User: The target is a hydrolase from Alphaproteobacteria.

Target sequence: MSRPTLIPVADAARAPAPPTPGGTGEEAVDTLARTLWGEARGEPVRGIEAVAAVIVNRVRAAERRGGFWWGGSVVAVCRKPYQFSCWNADDPNRPQLLAVTAADPVFATCLRVARRAVAGLLPDPTGGATHYHALGLHPDWAAGHTPSAEIGRHLFYTTTE

Starting minibinder: MRDEFLLIIQEADGRTYGLYAVVSPRGRITFLYPLGISPARFRFFQRREREYRRLIRDYLRRR

Predicted structure:
């Protein structure tokens, strides 16, 4: 029987993360591009752009708040444990996620979208969304809220409370 | 300030999954599903939400 382990997030996040070496736009672009590939490689380009926008919107929301649980940088948001499963150490797609290069046309697209997003030059097709779920799902956090956009196979939300 | 929890589940196949939850000051528990969650994983968590709420409430009572 799989009984979950319950971890208070404050305890799990108490140690400050060391500064990321390089802390550059190049690392943010690479991390974002791989996240887009892992999450949205089967979506149309507008769907890839929408996921990128959600990640940037989370960074911006955290900046306005002086921090937030989902992370305060592109790298931190993308690498938030268990948030994007493609980064989980035991995810079966993790080796391909780490190995993929710009020779893959979908990853090349993810890189172009990521570069625009990190530079602040990607128009946001979601209207400021910080959440999304696949069509046909009804997560508790979406109950009573109207999606701000439907793009590809996803519904996007700016309000979840 | 709200309380935040991560539930970590290890499946029989050896894979590990996580689910975040936020507890409001009034005690309302909202699950924050992983972005891009598959329908099968979503239904797995959804069926267990009552159990997960109980675990969180038990923890808060003992704290």
């Amino acid at each position: 029987m799989s009984r979950p382990t319950l971890i208070p997030v404050a305890d799990a996040a108490r140690a400050p993360a060391p500064p990321t070496p390089g802390g550059t736009g190049e690392e943010a672009v690479d991390t974002l591009a791989r996240t887009l590939w892992g999450e949205a490689r089967g979506e149309p380009v507008r769907g890839i752009e929408a996921v990128a926008a959600v990640i940037v919107n989370r960074v911006r929301a955290a900046e306005r708040r002086g921090g937030f649980w989902w992370g305060g940088s592109v790298v931190a948001v993308c690498r938030k444990p268990y948030q994007f499963s493609c980064w989980n150490a035991d995810d079966p797609n993790r080796p391909q996620l780490l190995a993929v290069t710009a020779a893959d046309p979908v990853f090349a697209t993810c890189l172009r979208v990521a570069r625009r997003a990190v530079a602040g030059l990607l128009p946001d097709p979601t209207g400021g969304a910080t959440h999304y779920h696949a069509l046909g799902l009804h997560p508790d956090w979406a109950a009573g809220h109207t999606p701000s956009a439907e793009i590809g196979r996803h519904l996007f939300y700016t309000t979840t409370e | 300030m709200r309380d935040e929890f991560l539930l970590i589940i290890q499946e029989a196949d050896g894979r590990t999954y996580g689910l975040y939850a936020v507890v409001s000051p009034r005690g309302r528990i909202t699950f924050l599903y992983p972005l891009g969650i598959s329908p099968a994983r979503f239904r797995f968590f959804q069926r267990r939400e009552r159990e997960y709420r109980r675990l969180i409430r038990d923890y808060l009572r003992r704290r």

All structures and effects on binding here are computed predictions, not measurements.

Is the Ile8Gln/Thr30Asn variant a stronger or weaker binder than the starting baseline?

Expert: Weaker, by prediction. In the baseline, binder Ile8 pairs its backbone with target Thr5 and packs against target Ile7 and Tyr82, while binder Thr30 rests on target Trp141. The variant cannot be placed reliably. Polar amides may suit these hydrophobic contacts poorly, but this step does not separate the replacements.

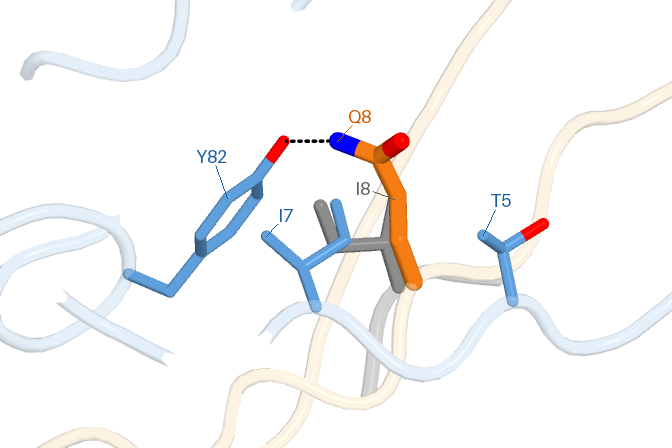
Ile8Gln, with the old side chain in gray, the new one in orange, and target Thr5, Ile7 and Tyr82 in blue. Dashes in these pictures mark polar contacts in a single prediction; a bond that most other predictions lack is treated as absent in the text.

User: Does Glu11Arg/Tyr17Ala compromise binding relative to the baseline?

Expert: Yes, it is predicted to. Binder Glu11 has no consistent partner on the target and binder Tyr17 only grazes target Tyr82, yet the variant has no dependable binding mode. The contacts do not explain this; losing the tyrosine ring might unsettle the binder's own fold.

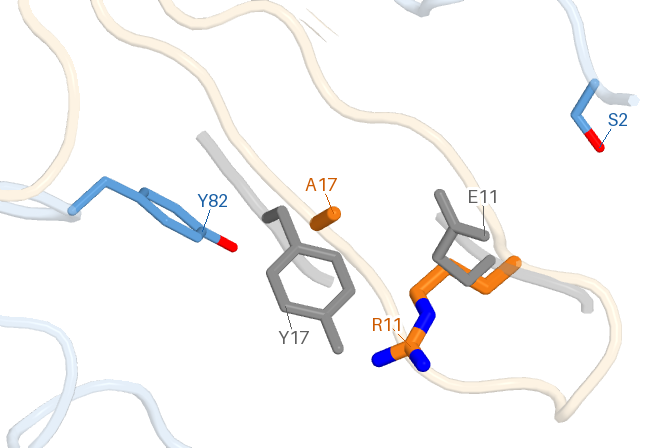
Glu11Arg/Tyr17Ala, with target Ser2 and Tyr82.

User: Is binding preserved, improved, or reduced following Gly18Thr?

Expert: Reduced, in the model. Gly18, in the binder's second strand, lies just within reach of target Tyr82. With threonine there, the complex becomes uncertain, perhaps because a branched side chain needs room that glycine does not.

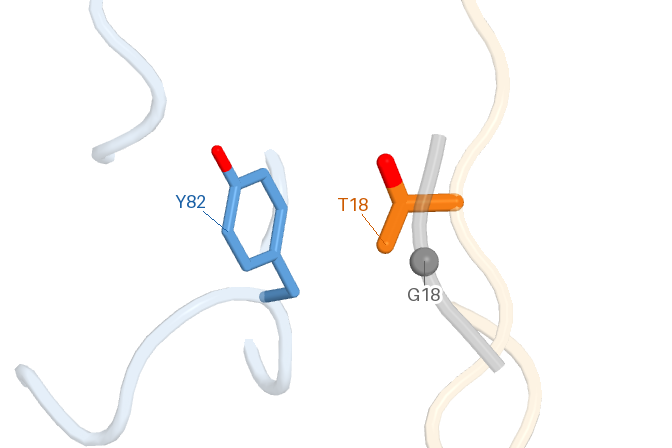
Gly18Thr, with target Tyr82.

User: Is it correct to say that Arg2Lys outperforms the baseline?

Expert: No, predicted binding is on par, so Arg2 stays. This binder loop residue sits near the similarly charged target Arg65, whereas lysine brushes target Phe68. The replacement keeps the positive charge and adds little contact, which may be why it matters little.

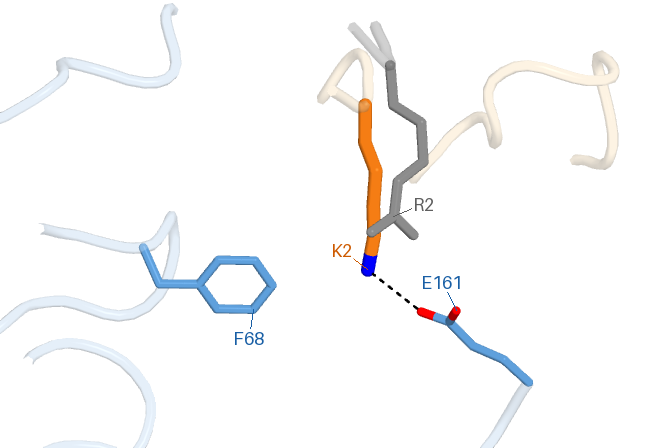
Arg2Lys, with target Phe68 and Glu161.

User: Could Thr30Ile weaken the interaction?

Expert: Yes, it is expected to weaken it greatly. Thr30, in the binder's third strand, lies against target Trp141, and isoleucine leaves no trustworthy placement. Asparagine here is also part of a losing variant, so threonine's combination of small size and a hydroxyl may matter more than hydrophobicity.

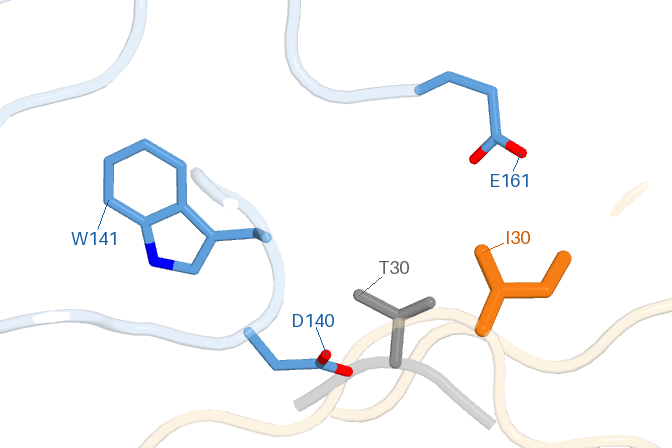
Thr30Ile laid onto the baseline's pose, with target Asp140, Trp141 and Glu161.

User: Is Phe5Tyr/Phe42Met a stronger or weaker binder than the baseline?

Expert: Stronger, by prediction, and it becomes the baseline. In the binder's first strand, Tyr5 covers target Leu6 and Pro8 just as phenylalanine does. In its helix, flexible Met42 keeps target Leu137 and Pro139 but gives up His138. These contacts do not explain the gain, and neither replacement can take the credit alone.

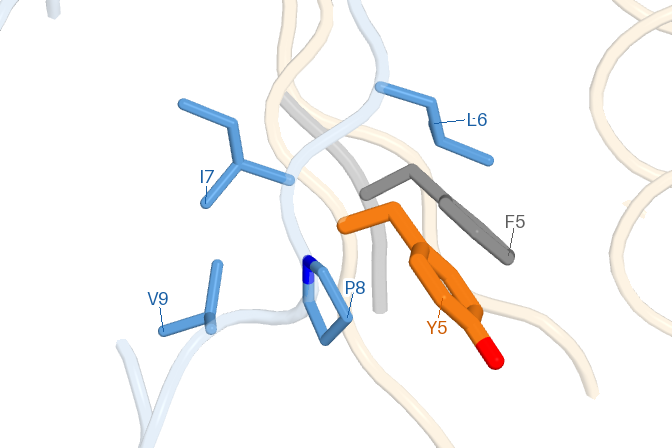
Phe5Tyr, with target Leu6, Ile7, Pro8 and Val9.

User: Does Arg2Glu/Tyr52Leu compromise binding?

Expert: Yes, modelled binding falls. In this baseline, binder Arg2 forms a salt bridge with target Glu161, and glutamate puts like charges together instead. Binder Leu52 keeps tyrosine's contact with target Pro4, joined by binder Glu51, while binder Tyr33 loses its packing on target Trp141. Repulsion is a plausible cause, though the smaller side chain at 52 may contribute.

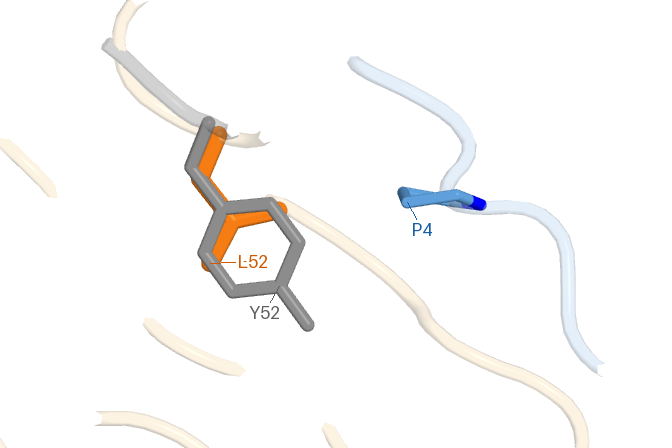
Tyr52Leu, with target Pro4.

User: Is binding preserved, improved, or reduced following Phe31Met?

Expert: Sharply reduced, the model predicts. Binder Phe31 only skims target Trp141, yet the methionine variant has no reliable docked arrangement. So slight a contact hardly explains the loss; the ring may instead brace the binder's third strand.

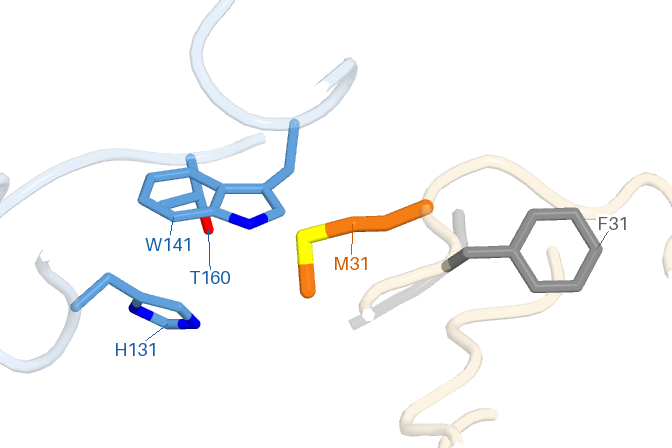
Phe31Met laid onto the baseline's pose, with target His131, Trp141 and Thr160.

User: Is it fair to say that Ile56Val outperforms the baseline?

Expert: No, it is predicted to underperform. Either side chain reaches from the binder's helix to target Leu6, but valine is a carbon smaller and probably fills that hydrophobic space less fully.

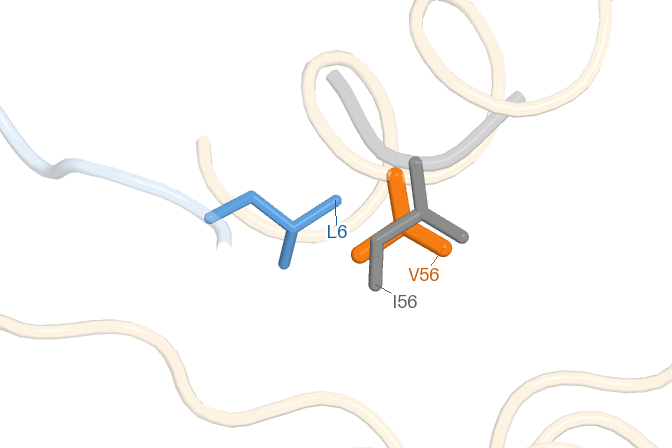
Ile56Val, with target Leu6.

User: Could Leu55Tyr weaken the interaction?

Expert: Unlikely; computed binding stays similar, and the baseline keeps Leu55. Tyrosine preserves this helix position's packing against target Pro4 and adds a hydrogen bond to that residue's backbone. The bond may merely repay the cost of displacing water.

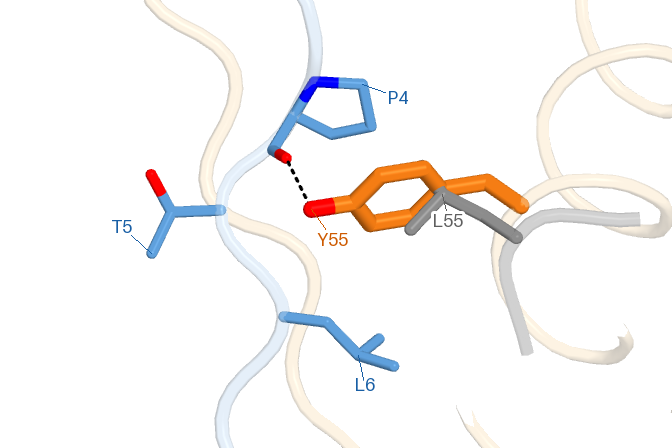
Leu55Tyr, with target Pro4, Thr5 and Leu6.

User: Does Leu35Pro give a stronger or weaker binder?

Expert: A stronger one, by prediction, so it is carried forward. Proline has no backbone NH, and this binder loop position loses its backbone hydrogen bond with target Gln83, but it still nestles against Gln83, Phe84 and Tyr132. The binder's first strand also shifts: its Leu6 takes over from Glu4 in pairing with target Val9 and packing against Val9 and Trp69. A stiffer loop, the more hydrophobic strand contact, or both could account for the gain.

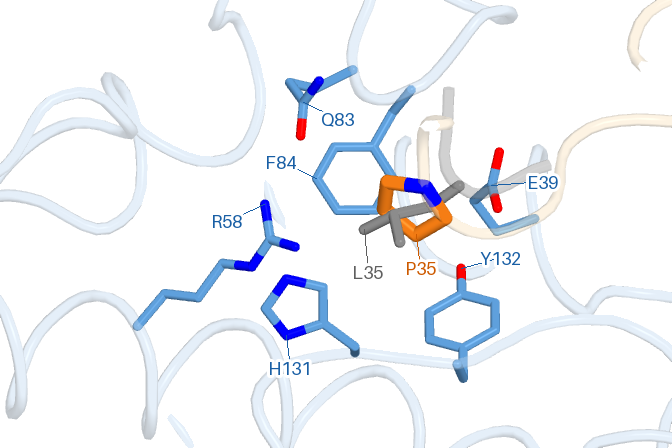
Leu35Pro, with target residues including Gln83, Phe84 and Tyr132.

User: Does Leu6Phe in the binder compromise binding?

Expert: No, it is a large predicted improvement and joins the baseline. Binder position 6 leaves target Val9 and Trp69 to lay its new ring on target Leu6 and Pro8. Binder Tyr5 now pairs with the backbone of target Val9 and packs against target Phe68 and Trp69, while binder Ile8 loses its backbone bond with target Ile7 and its packing on Val9 and Tyr82. The strand appears to slide by one residue, which may give each aromatic ring a better-matched hydrophobic surface.

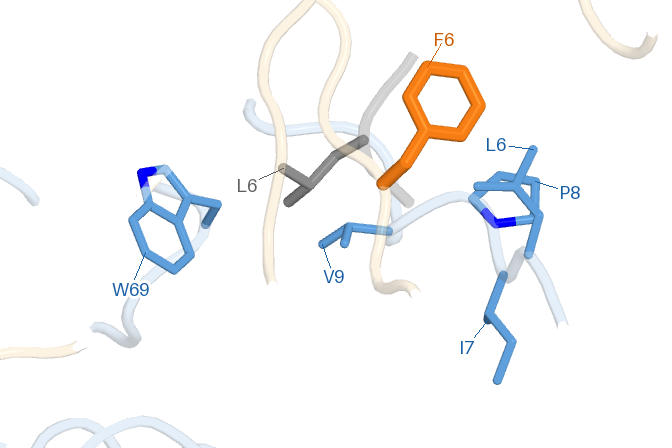
Binder Leu6Phe, with target Leu6, Ile7, Pro8, Val9 and Trp69.

User: Is binding preserved, improved, or reduced following Pro34Ile?

Expert: Reduced, in the model. Isoleucine still touches target Gln83, but its loop neighbours lose packing: binder Tyr33 on target Trp141, and binder Pro35 on target Gln83 and Phe84. Binder Tyr20 gains target Tyr82, apparently without compensating. Proline's rigidity probably holds the loop in shape.

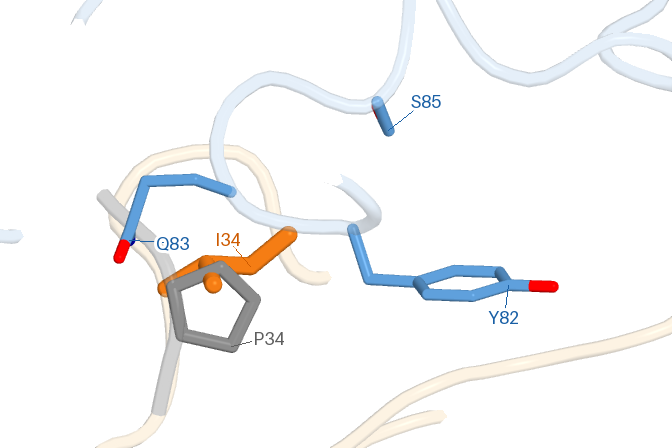
Pro34Ile, with target Tyr82, Gln83 and Ser85.

User: Is it correct to say that Tyr33His outperforms the baseline?

Expert: No, predicted binding is about level, so Tyr33 stays. Histidine keeps the contact with target Pro139 and the backbone hydrogen bond to Trp141, but trades packing on Trp141 for packing and hydrogen bonding with Asp140. Binder Thr30, Phe31 and Arg53 also engage target Asp140, the arginine through a salt bridge, and binder Glu49 no longer sits close to it. These gains may simply offset the lost aromatic packing.

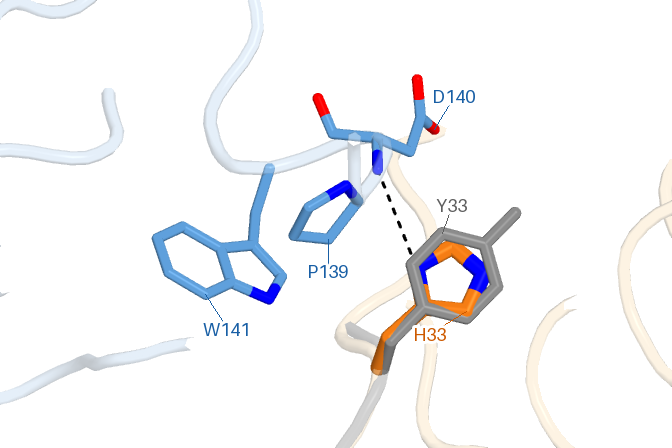
Tyr33His, with target Pro139, Asp140 and Trp141.

User: Could Tyr5Trp/Leu7Gln weaken the interaction?

Expert: Yes, weakening is expected. Binder Trp5 retains tyrosine's contacts with target Val9, Phe68 and Trp69. Binder Gln7 keeps the backbone pairing with target Ile7 but loses leucine's packing on Tyr82. Binder Ile9, Thr16 and Tyr33 also lose packing on target Ile7, Tyr82 and Trp141, respectively. That suggests glutamine is too polar for this patch, although tryptophan's bulk cannot be ruled out.

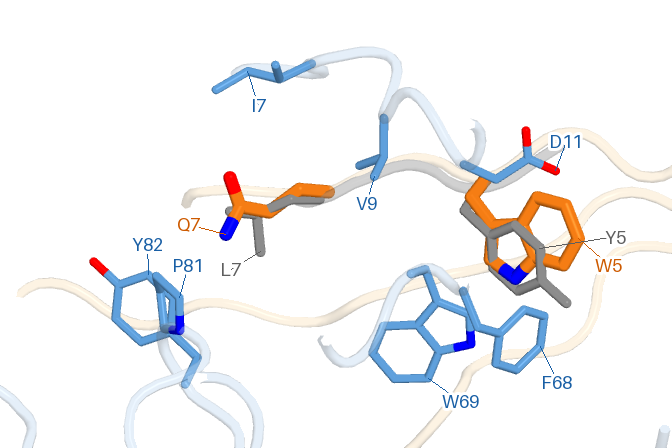
Tyr5Trp/Leu7Gln, with target residues including Ile7, Val9, Phe68, Trp69 and Tyr82.

User: Is Glu49Gln a stronger or weaker binder than the baseline?

Expert: Neither; it is modelled as about equal and is not kept. Glu49, in the binder's helix, sits near the negative target Asp140. Glutamine hydrogen bonds to that aspartate instead, and binder Tyr33 gains contact with it too. The contacts look better, so the tie is unexplained, unless water already screens the repulsion.

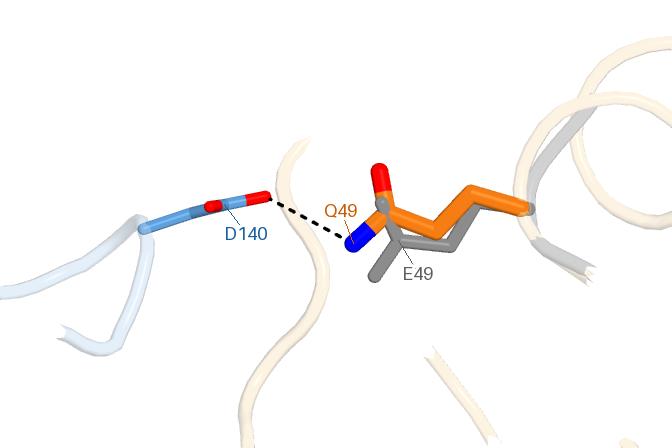
Glu49Gln, with target Asp140.

User: Does Tyr5Phe/Pro35Phe compromise binding?

Expert: Yes, severely, according to the prediction. Binder Phe35 keeps proline's partners, adds target Arg58 and restores the backbone bond with target Gln83. However, the first strand slips back toward its starting alignment. Binder Phe5 moves to target Leu6 and Pro8, displacing binder Phe6; binder Glu4 takes over target Val9 and Trp69; and binder Leu7 loses its pairing with target Ile7. This shift probably outweighs the added loop contacts, but either replacement could drive it.

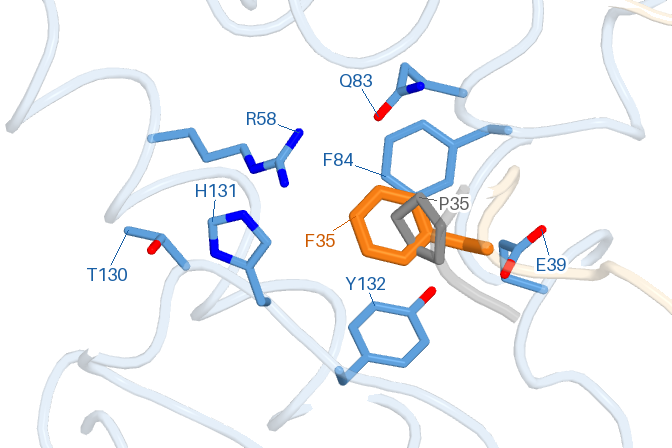
Pro35Phe, with target residues including Arg58, Gln83, Phe84 and Tyr132.

User: Which design is best overall, and what does this target want from a binder?

Expert: The best carries Phe5Tyr/Leu6Phe/Leu35Pro/Phe42Met and is predicted to bind far better than the start, with a confidently modelled interface.

Its sequence: MRDEYFLIIQEADGRTYGLYAVVSPRGRITFLYPPGISPARMRFFQRREREYRRLIRDYLRRR

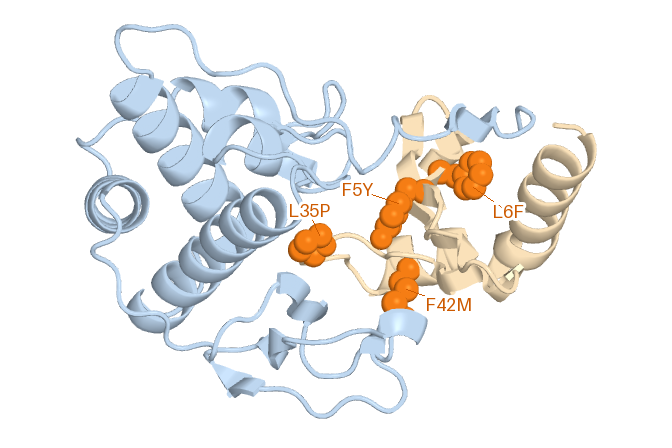
The whole final complex, with the target in pale blue, the binder in pale orange and side chains that differ from the start as orange spheres.

The predictions favor a binder strand that pairs with the target's N-terminal strand, through backbone bonds from binder Tyr5, Leu7 and Ile9 to target Val9, Ile7 and Thr5. They favor aromatic rings at binder positions 5 and 6, facing target Phe68 and Trp69 on one side and Leu6 and Pro8 on the other, and aliphatic side chains at 7 and 9 against target Tyr82. Binder Tyr20, never varied, spans target Val9, Trp69 and the loop around Pro81.

Elsewhere they favor binder prolines at 34 and 35 by target Gln83, and binder Thr30 and Phe31 near target Trp141, with tyrosine or histidine at 33. The binder's helix supplies hydrophobic cover: Met42 on target Leu137 and Pro139, and Tyr52, Leu55, Ile56 and Tyr59 along target Pro4, Leu6 and Pro8.

In the binder, they disfavor threonine at 18, isoleucine at 30 or 34, methionine at 31 and valine at 56. Paired replacements also caution, less certainly, against polar residues at 7 or 8, a negative charge at 2, removing the ring at 17, and phenylalanines at 5 and 35 together. An extra hydrogen bond at 49 or 55 brings no clear predicted gain, so strand alignment, loop shape and close hydrophobic packing appear to matter more.